# Reading an antibody interface on a Marinomonas STAS domain

The starting design is an antibody Fv that sits against a helix of its target, a STAS domain-containing protein from Marinomonas.

Target: MEKSMSEMCHWKAPTTLTIYEVSELPDVLSDIATRGDAWSMDLADLSEIDSCGCQLLMLIRHAATLSAKSLEFINVDTALRQQLSLFGADTIFESALPQAESPKQMTI

Starting Fv: VH: EVQLVESGGGLVKPGGSLKLSCAASGFTFSDHMMSWVRQSPEKRLEWVAEVSEDGSNKYYPDTLTGRFTISRDNAKNTLYLEMTSLRSEDTAMYYCASDRGRHNYWGQGTLVTVSA VL: DIVMTQSPSSLAVSVGEKVTMSCRSSQSLFFPLFDIYLLAWFQQKPGQSPKMLIYWATNRHSGVPDRFTGSGSGTDFTLTISSVQAEDLAVYYCKQKYGNPTFGGGTKLEIK

Co-folded model of the target and the binder:
Amino acid sequence: MEKSMSEMCHWKAPTTLTIYEVSELPDVLSDIATRGDAWSMDLADLSEIDSCGCQLLMLIRHAATLSAKSLEFINVDTALRQQLSLFGADTIFESALPQAESPKQMTI
Amino acid sequence: EVQLVESGGGLVKPGGSLKLSCAASGFTFSDHMMSWVRQSPEKRLEWVAEVSEDGSNKYYPDTLTGRFTISRDNAKNTLYLEMTSLRSEDTAMYYCASDRGRHNYWGQGTLVTVSA
Amino acid sequence: DIVMTQSPSSLAVSVGEKVTMSCRSSQSLFFPLFDIYLLAWFQQKPGQSPKMLIYWATNRHSGVPDRFTGSGSGTDFTLTISSVQAEDLAVYYCKQKYGNPTFGGGTKLEIK
Repeated sequence: MEKSMSEMCHWKAPTTLTIYEVSELPDVLSDIATRGDAWSMDLADLSEIDSCGCQLLMLIRHAATLSAKSLEFINVDTALRQQLSLFGADTIFESALPQAESPKQMTI
Repeated sequence: EVQLVESGGGLVKPGGSLKLSCAASGFTFSDHMMSWVRQSPEKRLEWVAEVSEDGSNKYYPDTLTGRFTISRDNAKNTLYLEMTSLRSEDTAMYYCASDRGRHNYWGQGTLVTVSA
Repeated sequence: DIVMTQSPSSLAVSVGEKVTMSCRSSQSLFFPLFDIYLLAWFQQKPGQSPKMLIYWATNRHSGVPDRFTGSGSGTDFTLTISSVQAEDLAVYYCKQKYGNPTFGGGTKLEIK
């Protein structure tokens, strides 16, 4: 078995990630999702996001979990975290570590 | 008005090296994954290398691992393919290509001939 | 690597006839995140570089005539030319980009 020196796939988000930008991304994101063992999502340039953009980030997190791939969002500034909190999406930055059974039975 | 113009092809002996270049214009080069695709004399198309928009991800078929290196210079809007240890089966037309869904561009190709 | 098998390898038809050609992949090309298939069709006319006809299995590339239709799902894909024109003389290739890109062997279309 021969291994690549880089098994991390990188994506850098645009300055604006809204319904308009999300519709343009399938080929770019398919490369990340179908290649490599780990994903690095650089949010340094991202300053404007709507609910569609937040949904994309949450779907990327979910897809990484289902595919057993590691995922890291990097360069997330305080303003962006606050925007994500408004949409209830700031949990995408939480580590998915193995834990004992959760006692909660709540949905959403 | 999109243009991809390959250069650097030519005749080389087995075991030799070449570096191909592809000059891009008419689109935002740094927004596109770029690739090299070759076409054999038998007209079979084979992808040989791909590089992500910022150059951070590079991909190669297993059969070419260690012999070909793709790179890009976004300041110069230029894609490169460095080929080493060339063999006769590497004889092909080498195309520079961009593939971003509905934004797909191909150059005219540059011919590489490997023979004694 | 994902193997792409095209059939037939060649065919000849008269202007105005309908043509159907197929492409089969060794695994599904479905990308669930965007509910698309990562399959494209290319046309290569004599002496020219390939040009995209269809992307995501069914979407016509800009400027491609309505007579070209892509269809299929999963592992089985079809390119149809509803009324062949003389300028459609070309080799047609399918390409997947689900993983490392691979091409089919091509279908050569000749005009009688």

These structures and binding verdicts are predictions, with no experimental affinity data behind them. Numbering is sequential along each chain, and residues without a heavy-chain or light-chain label belong to the target.

Light-chain CDR-L1 covers a hydrophobic patch around P26, L29, L56 and L59. Heavy-chain CDR-H3 meets D27, heavy-chain CDR-H2 reaches the strand at H10, and light-chain CDR-L3 holds T34 and R35. Each mutant is built on the reference, the best design so far.

## Light-chain T58S + Y98L

Light-chain T58 makes no steady contact, while light-chain Y98 packs against T34 and hydrogen-bonds to it through the backbone. Judged against the reference, the predicted hold is neither firmer nor looser, so neither substitution is kept. The leucine only grazes T34, suggesting that the aromatic ring is dispensable.

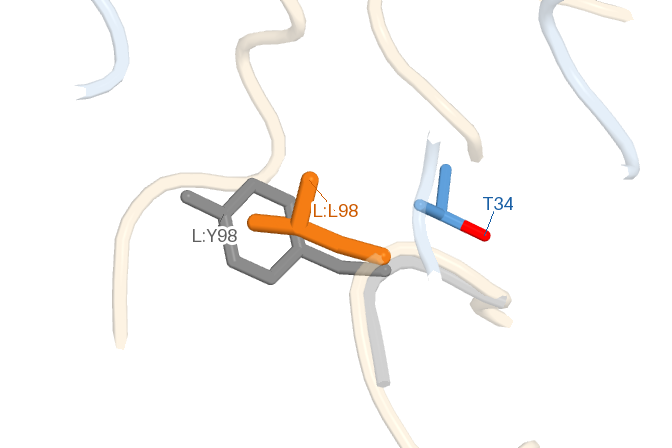
Light-chain Y98L beside T34, the old binder overlaid on the new pose, with the old side chain gray, the new orange and target residues blue. These views use one predicted model apiece and draw its polar contacts as dashes; the description keeps to bonds found in a majority of the models.

## Light-chain K97H + Y98H

Light-chain K97 forms a salt bridge with D27, and light-chain Y98 rests on T34. Swap in both histidines and predicted binding stays about level, leaving the reference unchanged. Both touch the helix only lightly, but heavy-chain R100 gains a salt bridge to D31, which may compensate.

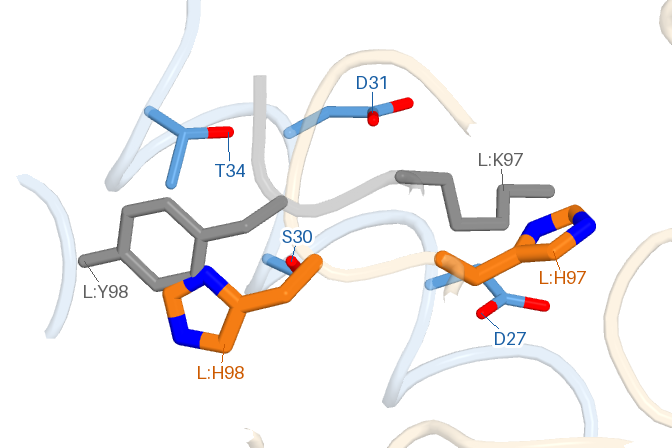
Light-chain K97H + Y98H with D27, S30, D31 and T34.

## Light-chain L33F

Light-chain L33, in CDR-L1, packs against L59. The computed verdict on phenylalanine is unfavorable, and it is dropped. The mutant has no reliable pose, so I can only suspect that the ring is too bulky here.

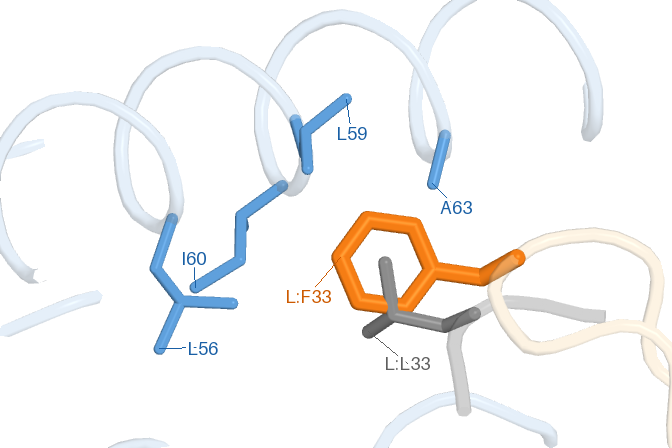
Light-chain L33F with L56, L59, I60 and A63.

## Heavy-chain M33E + R100Y

Heavy-chain M33 lies against D31, and heavy-chain R100 brushes E24, L25, D27 and V28. The mutant's predicted hold is looser, and the reference stands. Its placement is uncertain, but adding an acid and removing a base beside an acidic helix plausibly hurts.

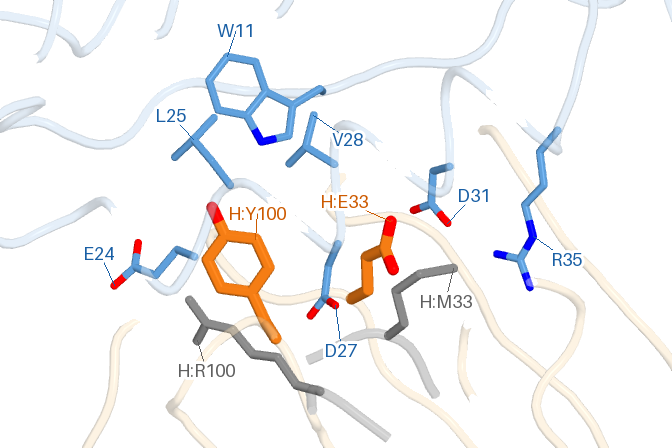
Heavy-chain M33E + R100Y with E24, D27, V28 and D31.

## Heavy-chain D99N

Heavy-chain D99 sits close to the like-charged D27. With asparagine, the binder is expected to bind much like the reference, which stays. The asparagine makes no steady contact, so the repulsion it removes was probably cheap.

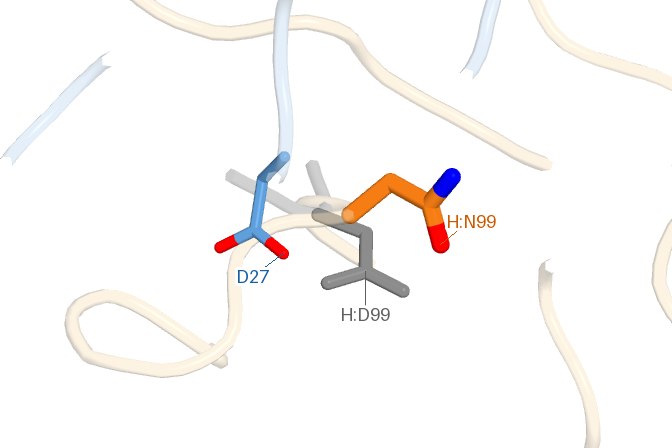
Heavy-chain D99N with D27.

## Heavy-chain Y59W + light-chain F34Y

Heavy-chain Y59 packs on R35, and light-chain F34 on P26, L29 and L56. The predicted verdict is favorable, and this pair becomes the reference. The tryptophan retains R35, and the tyrosine retains P26 and L29. Heavy-chain N57 gains a hydrogen bond to the M8 backbone, and heavy-chain R100 pairs with D31. These gains may help, but this mutant cannot divide the credit between its substitutions.

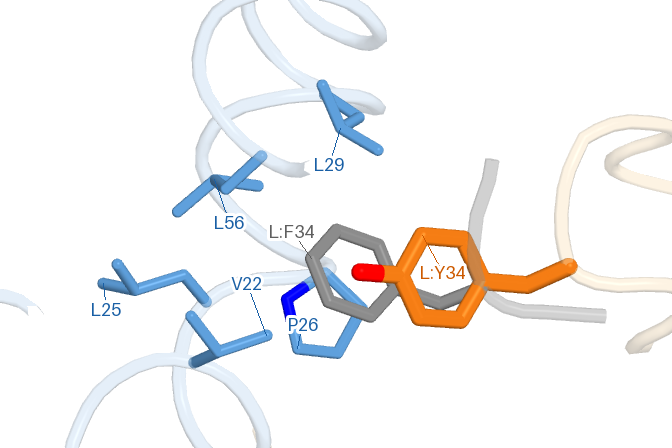
Light-chain F34Y with V22, L25, P26, L29 and L56.

## Light-chain S28G + G99Y

Light-chain S28 has no steady contact, and light-chain G99 now just skims T34. Against the reference, the modelled hold is far looser, and both substitutions are discarded. The tyrosine packs on T34, but the new M8 hydrogen bond and D31 salt bridge disappear. Crowding in CDR-L3 may displace the heavy chain, though a more flexible CDR-L1 could also contribute.

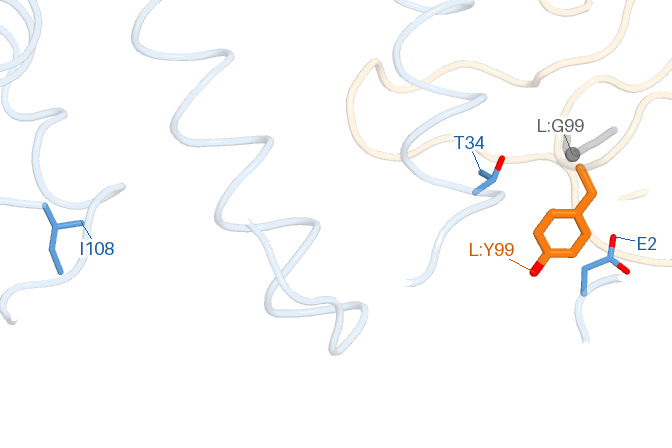
Light-chain G99Y with E2, T34 and I108.

## Heavy-chain N57L + light-chain Q27L

Heavy-chain N57 hydrogen-bonds to the backbone of M8 and H10 and packs on C9 and H10; light-chain Q27 has no steady partner. Put in both leucines and the predicted binder is far weaker, so the reference stays. No dependable pose emerges. I suspect the loss of the asparagine, since a leucine side chain cannot hydrogen-bond to a strand.

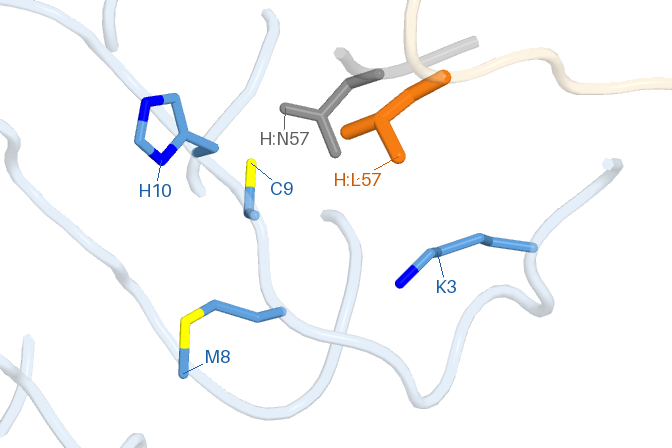
Heavy-chain N57L with M8, C9 and H10.

## Light-chain L33I

In the current reference, light-chain L33 packs on A63. For isoleucine, the computed verdict is favorable, and it is carried forward. The pose shifts, and the isoleucine meets L59, I60 and A63, while light-chain F31 picks up A33. A compact, branched side chain seems to fit this helical surface better than either leucine or phenylalanine.

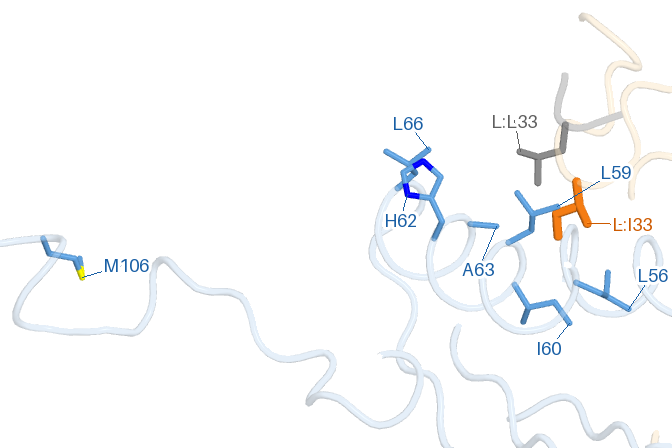
Light-chain L33I with L56, L59, I60 and A63.

## Heavy-chain W59E + light-chain W56L

Heavy-chain W59 covers C9, D31 and R35, while light-chain W56 packs on P26 and hydrogen-bonds to D27. The predicted hold is far looser than the reference's, and neither substitution survives. There is no trustworthy pose to read, but losing both broad rings and putting an acid near D31 could each be costly.

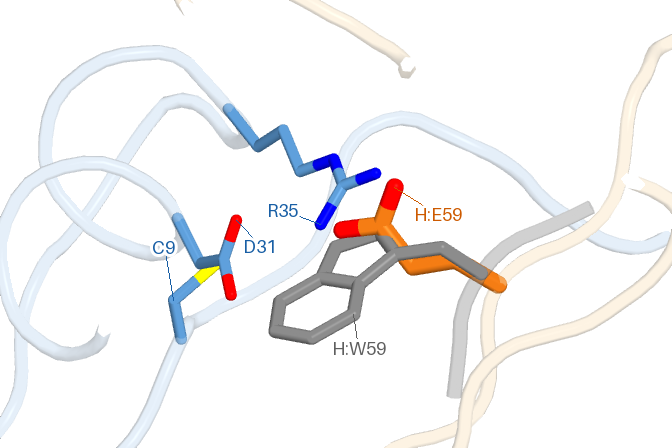
Heavy-chain W59E, overlaid on the earlier design's pose, with C9, D31 and R35.

## Heavy-chain G101T

Heavy-chain G101 hydrogen-bonds to D27 through its backbone. Swap in threonine and the binder is predicted to be weaker, so the reference stands. The threonine keeps that bond and adds a side-chain bond to D27, while light-chain W56 loses its own. This exchange does not clearly explain the decline.

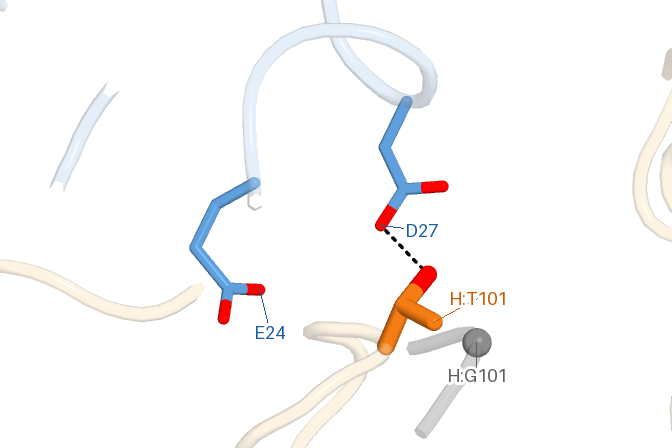
Heavy-chain G101T with E24 and D27.

## Heavy-chain G101T + light-chain P32L

The same glycine on D27 is replaced, together with light-chain P32, which makes no steady contact. The modelled verdict is favorable, and the pair becomes the reference. The threonine now packs against D27 as well as bonding to it, the leucine grazes H62 and L66, and light-chain F31 gains T34. Since threonine alone fared worse, light-chain P32L makes the difference in this setting, perhaps by letting CDR-L1 settle differently.

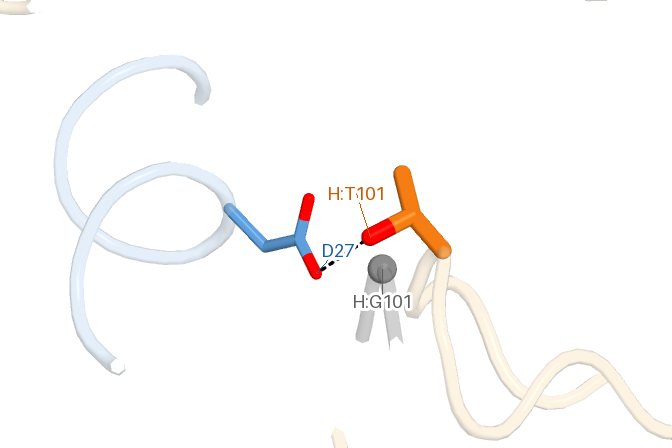
Heavy-chain G101T with D27.

## Heavy-chain W59E + light-chain Y34F

Heavy-chain W59 now hydrogen-bonds to E7 besides covering C9, D31 and R35. Light-chain Y34 hydrogen-bonds to the V22 backbone and packs on V22, L25, P26, L29 and L56. Judged against the reference, the predicted hold is far looser, and the pair is dropped. The glutamate scarcely reaches R35, the phenylalanine loses V22, and heavy-chain N57 lets go of H10. Both ends of the interface appear to suffer.

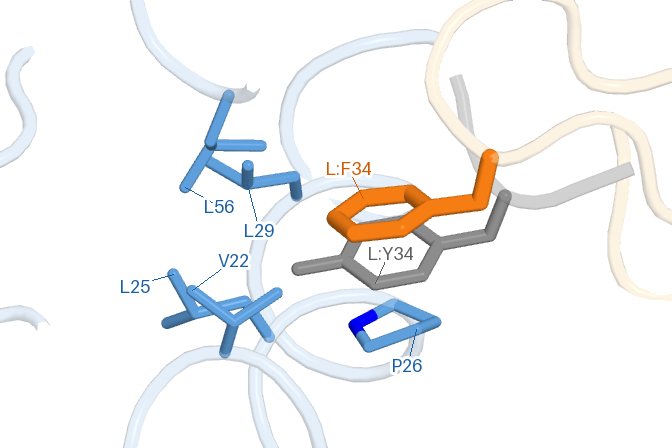
Light-chain Y34F with V22, L25, P26, L29 and L56.

## Heavy-chain N57R + light-chain W56E

Heavy-chain N57 packs on C9 and H10 and bonds to the H10 backbone; light-chain W56 rests on P26. With both replaced, the expected binding is far weaker, and the reference stays. The arginine merely brushes H10 and the glutamate P26, while heavy-chain W59 loses C9 and D31. Arginine may be too long for the strand, and glutamate is a poor cover for proline, but their effects are not separated.

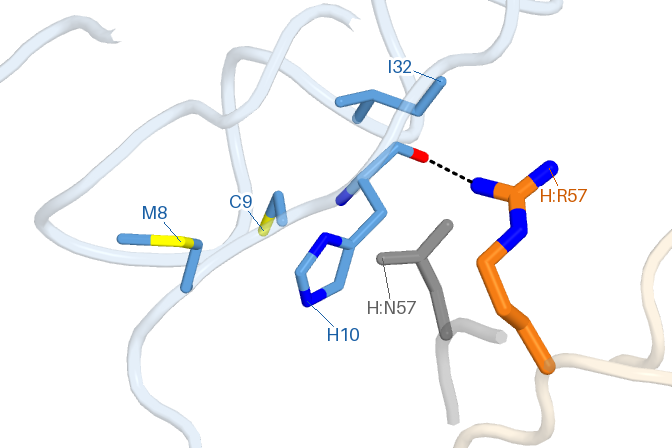
Heavy-chain N57R with M8, C9, H10 and I32.

## Light-chain Y34F

This substitution removes only the hydroxyl of light-chain Y34, which bonds to the V22 backbone. The computed verdict is strongly unfavorable, so tyrosine stays. The ring still packs on L25, P26, L29 and L56, and only the contacts with V22 go. The hydroxyl therefore looks like an important anchor, and its loss could account for much of the earlier decline alongside heavy-chain W59E.

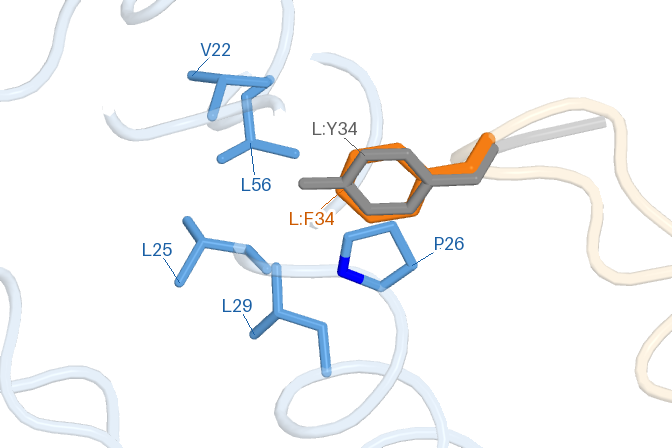
Light-chain Y34F with V22, L25, P26, L29 and L56.

## Heavy-chain S56A + light-chain F31W

Heavy-chain S56 grazes H10, and light-chain F31 lies across L29, S30, A33 and T34. The mutant's modelled hold is looser, and it is set aside. The alanine has no steady contact, and the tryptophan trades A33 for P26. The larger ring may sit less well, though either substitution could be responsible.

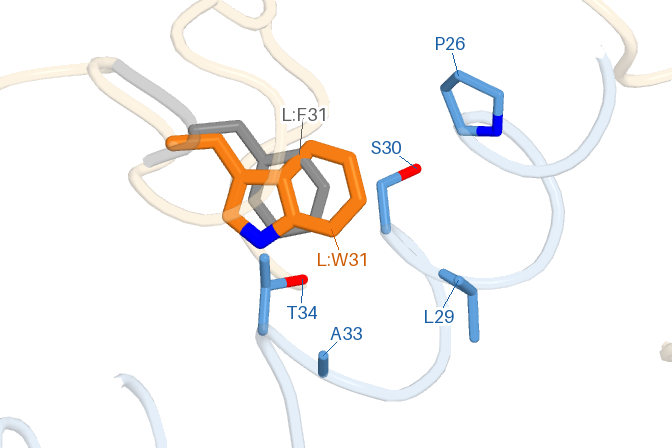
Light-chain F31W with P26, L29, S30, A33 and T34.

## Light-chain Y34F + L38S

Light-chain Y34 ties down V22, and light-chain L38 packs on S30. Swap in phenylalanine and serine and the predicted binder is far weaker, leaving the reference in place. No convincing pose remains. Losing the hydroxyl is already very costly alone, so this says little about the serine.

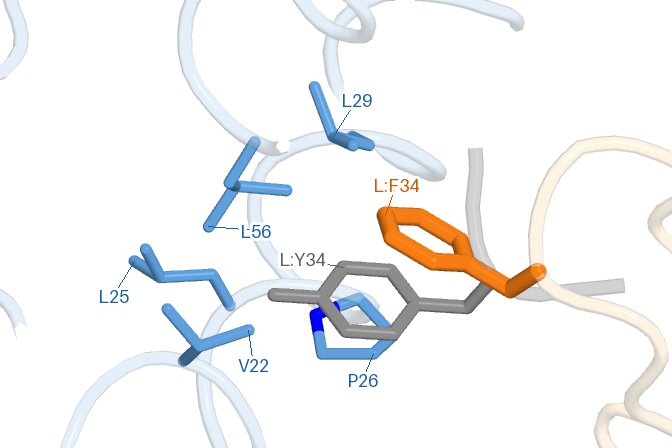
Light-chain Y34F with V22, L25, P26, L29 and L56.

## The resulting design

The best design carries heavy-chain Y59W + G101T and light-chain P32L + L33I + F34Y. Its modelled interface is confident, and it is predicted to bind far better than the start.

Final Fv: VH: EVQLVESGGGLVKPGGSLKLSCAASGFTFSDHMMSWVRQSPEKRLEWVAEVSEDGSNKWYPDTLTGRFTISRDNAKNTLYLEMTSLRSEDTAMYYCASDRTRHNYWGQGTLVTVSA VL: DIVMTQSPSSLAVSVGEKVTMSCRSSQSLFFLIYDIYLLAWFQQKPGQSPKMLIYWATNRHSGVPDRFTGSGSGTDFTLTISSVQAEDLAVYYCKQKYGNPTFGGGTKLEIK

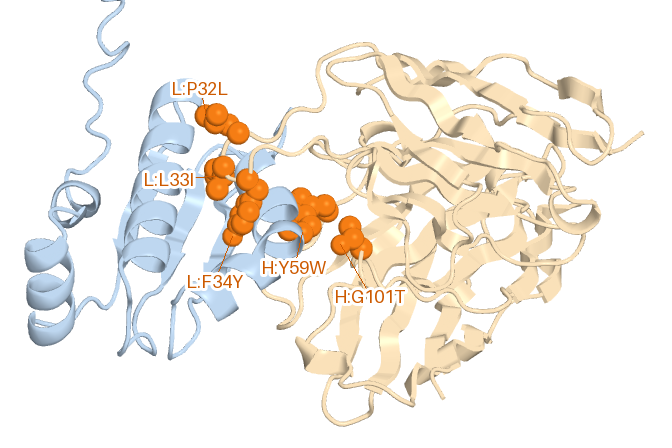
The final complex, with the target pale blue, the binder pale orange and the side chains changed from the start as orange spheres.

## What this target wants

The predictions favor a CDR-L1 fitted closely to the hydrophobic patch. The clearest preferences are light-chain Y34, with its ring on L25, P26, L29 and L56 and its hydroxyl on the V22 backbone, and light-chain I33 against L59, I60 and A63. Heavy-chain T101 on D27 is favored only when accompanied by light-chain L32.

Paired substitutions suggest, less firmly, keeping a small polar group at heavy-chain N57 for the strand backbone, and aromatic rings at heavy-chain W59 over C9, D31 and R35, light-chain W56 over P26, and light-chain F31 along the helix. Light-chain K97 and Y98 appear more forgiving, as does heavy-chain D99.

The predictions disfavor phenylalanine at light-chain positions 33 and 34. Bulk at light-chain position 99 and added glutamates facing the acidic helix also look best avoided, although these were only tried in combination.